Designing a minibinder against fibroblast growth factor 2

The binder covers a patch of strands and loops on fibroblast growth factor 2, where aromatic and aliphatic side chains lie among lysines, an arginine and small polar residues. It is a 69-residue minibinder that lays two helices across this surface.

Target sequence: MAAGSITTLPALPEDGGSSAFPPGHFKDPKRLYCKNGGFFLRIHPDGRVDGVREKSDPHIKLQLQAEERGVVSIKGVCANRYLAMKEDGRLLASKCVTDECFFFERLESNNYNTYRSRKYSSWYVALKRTGQYKLGPKTGPGQKAILFLPMSAKS

Starting binder sequence: QIEEIEEEIEELRYMLIELEGYLEKAKKNGSSKEYYEELLEIYQDFKAQYERAKRRLEKLKEEEAEAQQ

The two are predicted to dock like this:
């Protein structure tokens, strides 16, 4: 392929369609609000992953970056680590991007987003009602635990 | 601290605006009653937090003014 084929154009900014919201750029951090218990997904500086209800926690600021259409990586802005789904279903966050760091982002028919591991494609990012993450093998469609509402995060 | 509460209020205002957008979109698209009501519950929770933060800020500003003799 010519050089132009390896230089994919940057993903176009998402058009939010509302002037009342911040621009829909992937550069803006997000908070992922889980329907199951109202926890925000949190990536700790040491790589642990859990949920917290406190909206001001700095570790719930996440950068969702499109790797291709419908596939994102999820980086903790403060931790500077990428969410990864491991082969045993653990969630942790890694300093290095690997093939375990990519998730299908889908708007489900119930209007919530899900984040399904691309590598382990039966397993979802999920939070239990305790605020702990749920092991991949125990996740599945129809669970409240896998349902997230993305919210913009400021600084 | 006053600055911390001011930041919290601004964060909440931002979140409320975004949630209002979700509510408007849900209504426009004819989304299920269940989804709309869930969004409304989330909105009302953060709105209550917003109103509480505003009252706390007002109280702290009053206390600061009184402390200045």

All structures here, and all verdicts on how a change affects binding, are computed rather than measured. Each variant changes binder residues in the running best, initially the starting design, and is compared with it.

1. What does M15Q/Q49L do? It is predicted to bind more weakly, and the starting design stays. Binder Met15 lies against target Arg31, Phe40 and Lys55, while binder Gln49 hydrogen-bonds to that lysine. The variant cannot be placed reliably, but it plausibly sacrifices both nonpolar packing and a polar partner for the lysine.

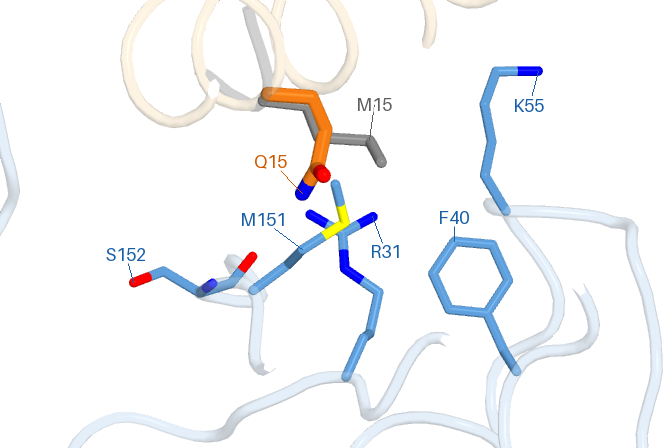
M15Q is overlaid on the earlier pose, with the old side chain gray, the new one orange, and target residues including Arg31, Phe40 and Lys55 blue. These views use one predicted model apiece and draw its polar contacts as dashes; the text goes by what most predictions agree on, which may be fewer bonds.

2. How does E11V/E20Q fare? Predicted affinity rises, making it the running best. In binder helix 1, Glu11's salt bridge to target Arg31 gives way to valine packing against target Lys55, perhaps exploiting the lysine's hydrocarbon stem. Position 20 has no lasting contact either way. The gain comes despite a shift that costs binder Glu8 its salt bridge to target Lys55, and binder Glu18 a hydrogen bond to target Ser152.

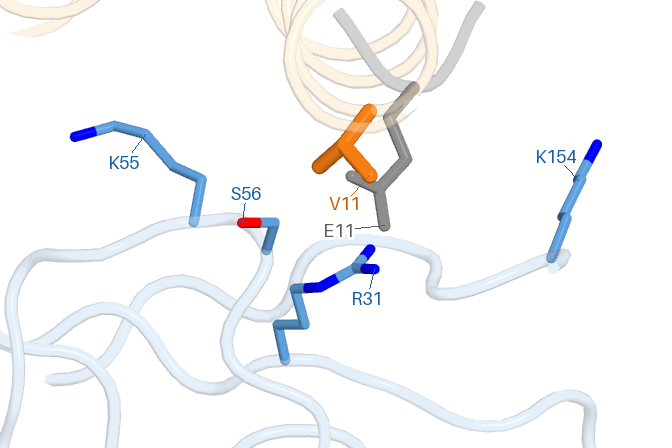
E11V is shown beside target Arg31, Lys55, Ser56 and Lys154.

3. What follows from G21Q/N29E? Predicted binding is stronger, and both changes are kept. Neither position steadily touches the target, but the binder moves and its Met15 gains contact with target Met151. Replacing flexible glycine may firm up helix 1, though this pair cannot isolate that effect.

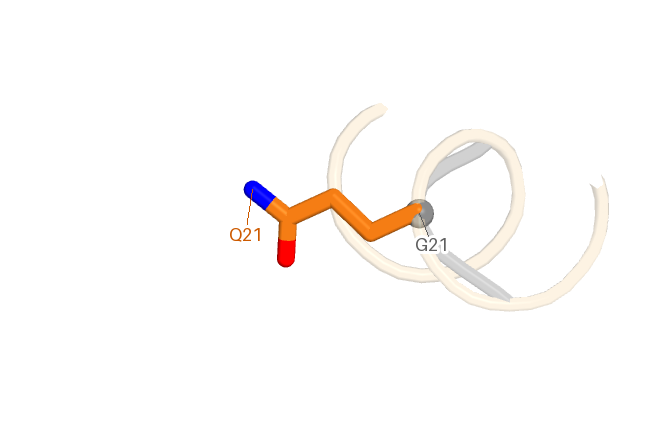
G21Q is shown with the old binder overlaid on the new pose and no target residue nearby.

4. What about V11A/Y22L/L39F/F46V? Predicted affinity falls sharply, with no dependable pose. In the running best, Phe46 nestles among target Tyr33, Phe40, Lys55 and Met151, while binder Tyr22 meets target Leu149 and hydrogen-bonds to the backbone of target Pro150. Removing both rings and shortening binder Val11 probably strips away packing that a larger residue 39 cannot replace.

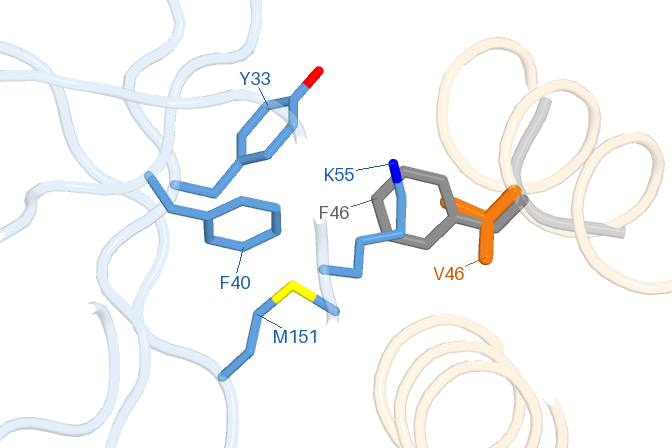
F46V is overlaid on the earlier pose among target Tyr33, Phe40, Lys55 and Met151.

5. How does E8A/F46L compare? It is predicted to bind far more weakly, and its placement is uncertain. Removing binder Glu8 should ease repulsion from nearby target Glu54, so suspicion falls on position 46. Leucine is hydrophobic too, but may not fill the space of a broad, flat ring.

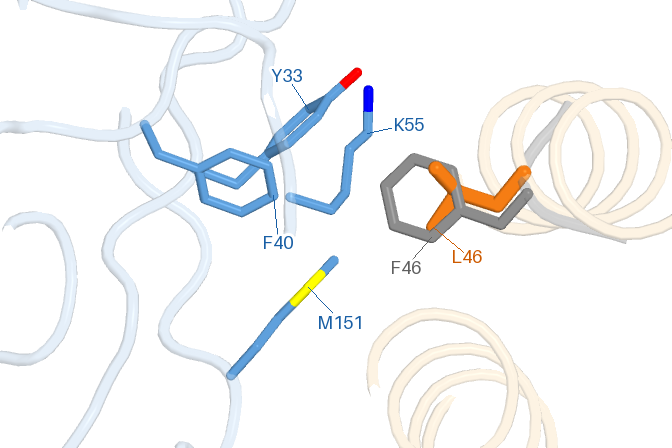
F46L appears with target Tyr33, Phe40, Lys55 and Met151.

6. What is the effect of L19P/Y22H/K28P? It is predicted to destabilize the complex greatly, and no reliable arrangement emerges. Beforehand, binder Leu19 rests on target Met151 and binder Tyr22 on target Leu149. Proline lacks the backbone NH that a helix uses, so two prolines probably distort helix 1, even though position 28 makes no steady contact.

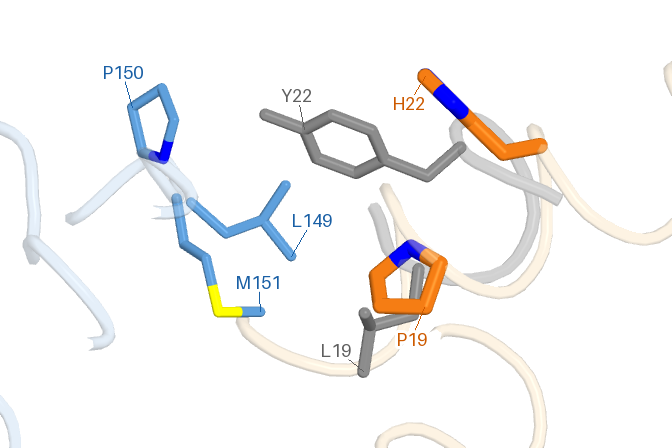
Y22H and L19P are overlaid on the earlier pose beside target Leu149, Pro150 and Met151.

7. Where does E8Q/Y35F/E38D lead? It is predicted to bind more tightly and becomes the running best. Binder Gln8 removes the like charge near target Glu54. In a shifted pose, binder Phe35 keeps tyrosine's contacts with target Asn111 and Tyr112 and adds target Leu149. Binder Asp38 preserves the salt bridge to target Lys35 and hydrogen bond to target Tyr112. Less repulsion and broader packing may both contribute.

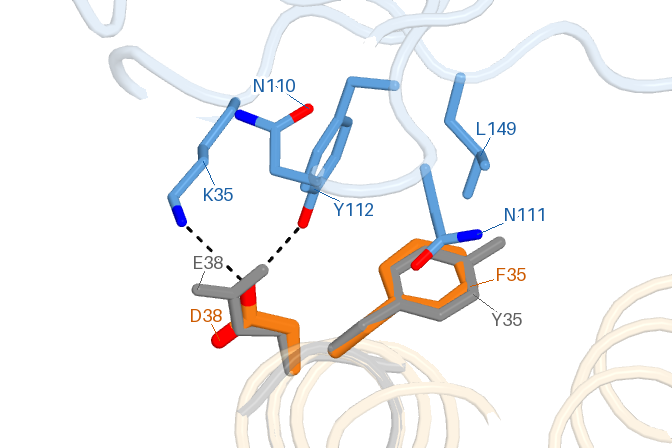
Y35F and E38D appear near target Lys35, Asn111, Tyr112 and Leu149, with the old binder overlaid on the new pose.

8. What happens with V11Y/K47M? Predicted binding is much weaker. The binder shifts, and its Tyr11 touches and hydrogen-bonds to target Arg31, retaining valine's contact with target Ser56 but leaving target Lys55. Binder Met47 loses lysine's hydrogen bond to target Thr8. Either the bulky ring or the lost bond could be responsible.

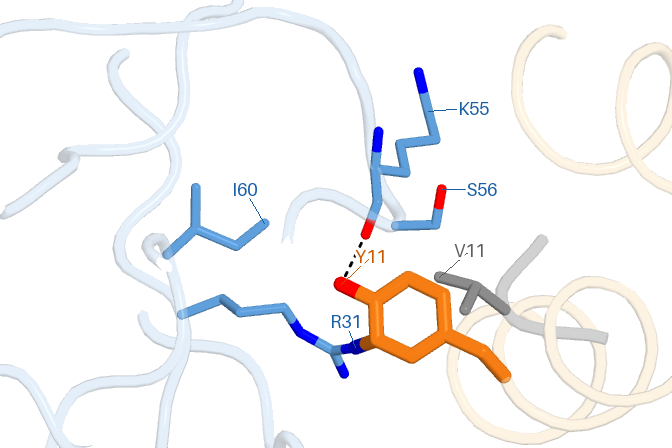
V11Y is shown with target Arg31, Lys55, Ser56 and Ile60.

9. How does R13L/M15Q turn out? Predicted affinity drops steeply, leaving the pose unresolved. Binder Arg13 has no steady partner, whereas binder Met15 spans target Arg31, Phe40, Lys55 and Met151. This second setback involving M15Q suggests that a polar amide substitutes poorly for methionine's pliable, nonpolar chain.

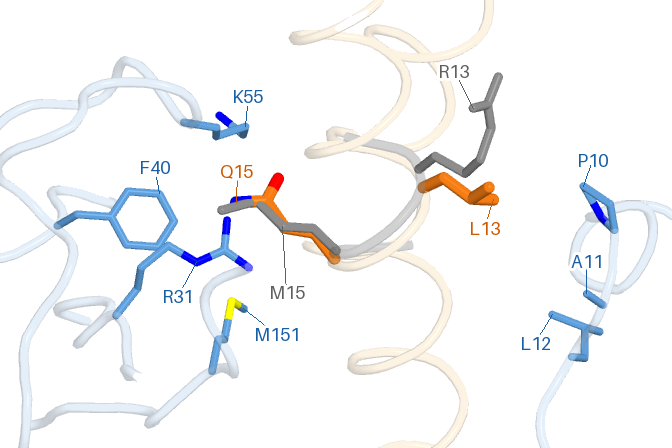
M15Q and R13L appear with target residues including Arg31, Phe40, Lys55 and Met151.

10. What does E18S/L19F/S32I/K47R bring? Binding is predicted to be far weaker. Binder Ser18 still hydrogen-bonds to the backbone of target Ser152, but loses glutamate's packing against that residue and target Met151. Binder Phe19 still meets the methionine, binder Ile32 grazes target Asn110, and binder Arg47 drops the bond to target Thr8. The losses at 18 and 47 are plausible causes.

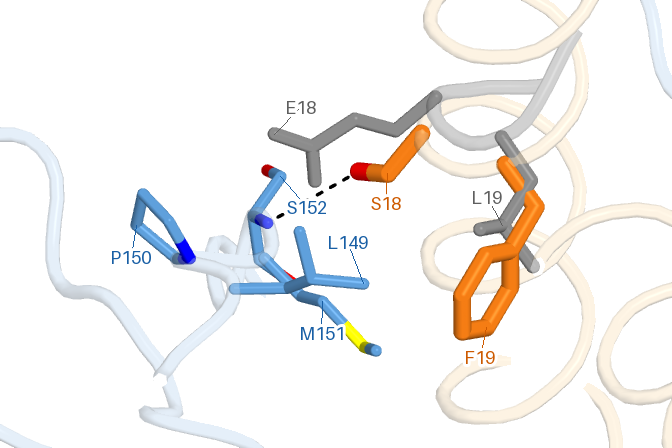
E18S and L19F are shown beside target Leu149, Pro150, Met151 and Ser152.

11. What comes of Y14D/K28R/S31L/Q49D? The set is predicted to stabilize the complex and is carried forward. As the pose adjusts, binder Asp14 gains a hydrogen bond to target Ser155, and Leu31 in the binder's loop settles against target Asn111, which serine only brushes. Binder Asp49 turns a hydrogen bond with target Lys55 into a salt bridge. Any of these could help; position 28 still has no steady partner.

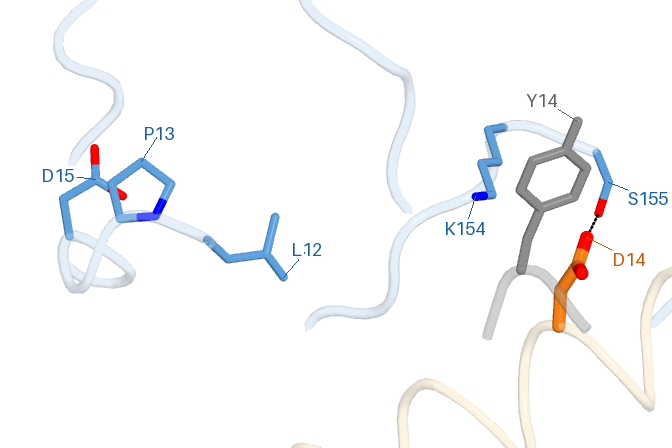
Y14D appears with target residues including Lys154 and Ser155.

12. How does F35I/D49E perform? Predicted affinity falls. Binder Glu49 keeps the salt bridge to target Lys55, but binder Ile35 meets target Asn110 and Asn111, giving up target Tyr112 and Leu149. The binder shifts, its Asp38 leaning on target Tyr112 and its Leu31 leaving target Asn111. Losing the ring's reach seems the likelier cause.

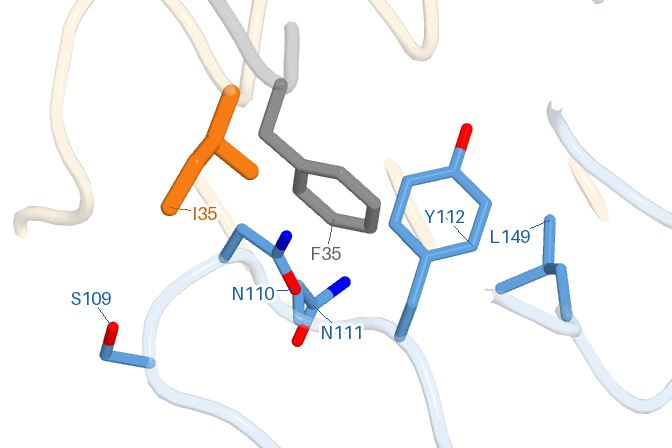
F35I is shown near target Asn110, Asn111, Tyr112 and Leu149.

13. What results from D14T/L31R/F46N? The variant is predicted to bind much more weakly. In an altered pose, binder Asn46 retains target Lys55 but loses target Tyr33, Phe40 and Met151. Binder Thr14 loses the bond to target Ser155. A new hydrogen bond from binder Arg31 to target Asn111 apparently cannot compensate.

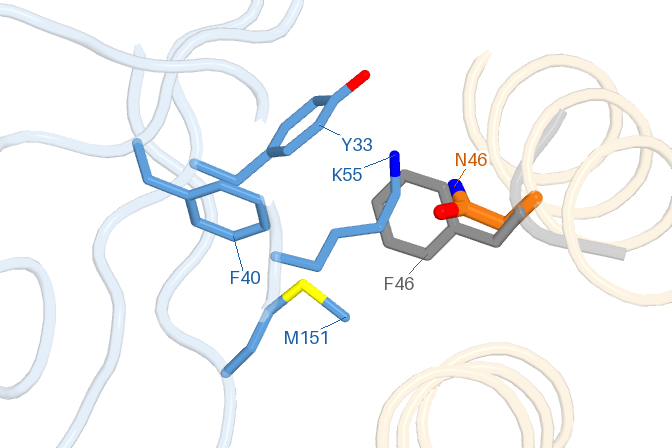
F46N appears among target Tyr33, Phe40, Lys55 and Met151.

14. And E24K/F35M/I42P? Predicted binding is weaker. Binder Met35 touches only target Asn110, and the shifted binder loses Leu31's contact with target Asn111 while its Asp38 rearranges its hydrogen bonds. Binder Pro42 still meets target Tyr33, and position 24 stays unengaged. Lost aromatic packing or proline strain in helix 2 could explain the decline.

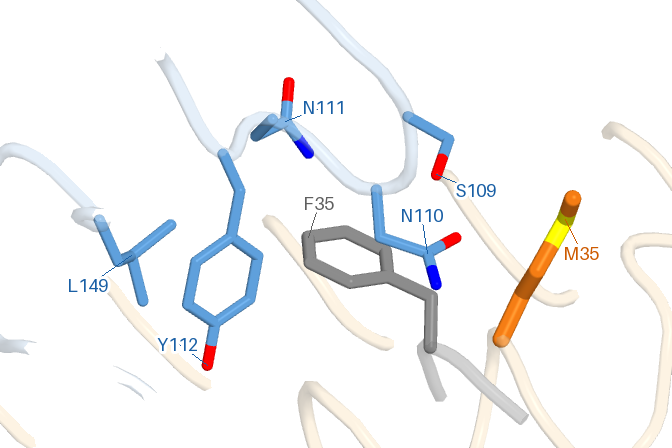
F35M is shown with target Asn110, Asn111, Tyr112 and Leu149.

15. What does L31A/D38A/D45E/F46R do? It is predicted to destabilize the complex severely, with no trustworthy pose. Alanine cannot reproduce binder Asp38's bonds to target Lys35 and Tyr112, and offers less packing than binder Leu31. Arginine at 46 would bring positive charge to a largely nonpolar patch beside target Lys55. These likely costs cannot be separated.

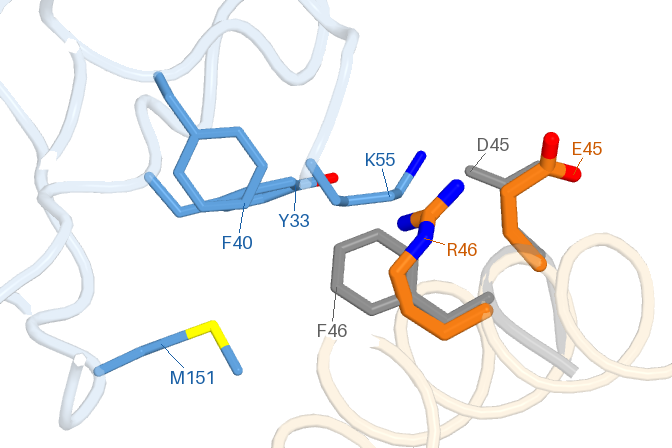
F46R and D45E are overlaid on the earlier pose near target Tyr33, Phe40, Lys55 and Met151.

16. How does V11H/D14T/K25H fare? Predicted affinity falls a long way. Binder His11 contacts target Ser56 instead of Lys55, binder Thr14 lacks the bond to target Ser155, and binder Met15 parts from target Met151. These losses seem to outweigh binder His25's new contact with target Phe21.

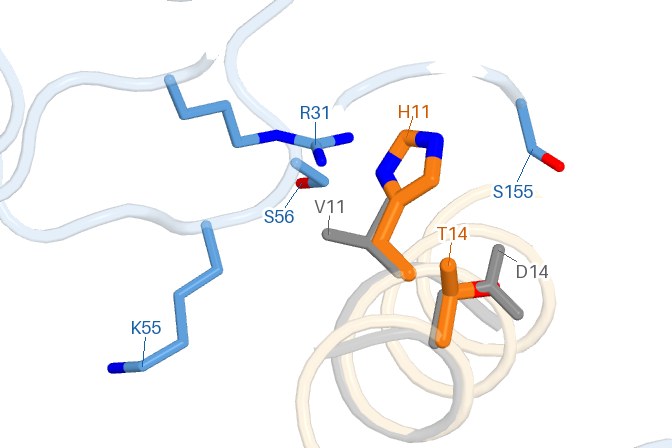
V11H and D14T appear with target Arg31, Lys55, Ser56 and Ser155, the old binder overlaid on the new pose.

17. What about V11S/Q21L/E24V/K25D? Predicted binding is far weaker. Binder Ser11 trades packing against target Lys55 for a hydrogen bond to target Arg31, and binder Met15 again loses target Met151. New contacts form toward the target's N-terminus, including binder Leu21 with target Phe21 and binder Val24 with target Pro13, but they apparently cannot replace the central packing.

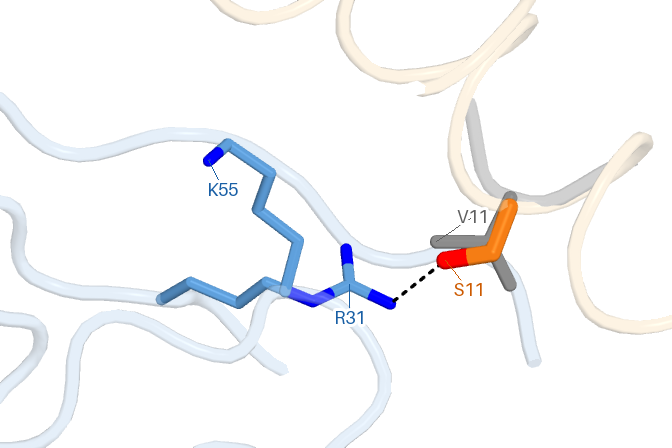
V11S appears beside target Arg31 and Lys55, the old binder overlaid on the new pose.

18. What follows from E24T/F35P? It is predicted to bind far more weakly and cannot be positioned with confidence. Binder Glu24 has no steady contact, so position 35 is the likelier cause: proline removes the ring lying against target Asn111, Tyr112 and Leu149 and may disturb helix 2.

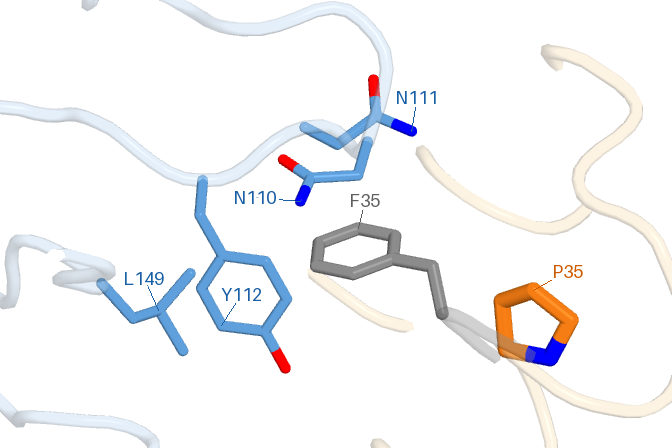
F35P is overlaid on the earlier pose beside target Asn110, Asn111, Tyr112 and Leu149.

The best design overall is variant 11, which also carries the changes from variants 2, 3 and 7. It has a confidently modelled interface and is predicted to bind far more tightly than the starting design.

Final binder sequence: QIEEIEEQIEVLRDMLIELQQYLEKAKREGLSKEFYEDLLEIYQDFKADYERAKRRLEKLKEEEAEAQQ

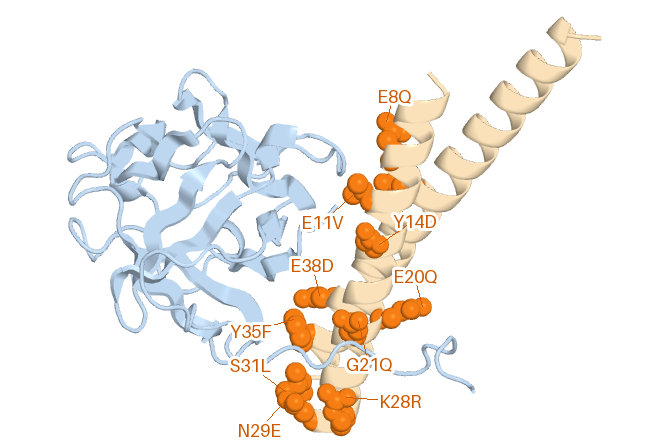
The final complex shows the target in pale blue and the binder in pale orange, with side chains that differ from the start as orange spheres.

What does this target want from a binder? The predictions favor a nonpolar center, with binder Met15 and Phe46 sharing target Phe40, Lys55 and Met151, supported by binder Leu12, Leu19 and Ile42. They favor compact, nonpolar valine at 11 against target Lys55, and phenylalanine at 35 across target Asn111, Tyr112 and Leu149, with leucine at 31 nearby. Binder Glu18 and Tyr22 combine packing with hydrogen bonds to the target's backbone. Around this center, the favored design has aspartates at 38 and 49 facing target Lys35 and Lys55, another at 14 reaching target Ser155, and a neutral residue at 8 near target Glu54.

Because every variant combines changes, these individual preferences remain inferences. The predictions argue against removing the rings at 35 and 46, making 15 polar, putting bulky or polar residues at 11, introducing proline into the helices, and trading central packing for peripheral contacts.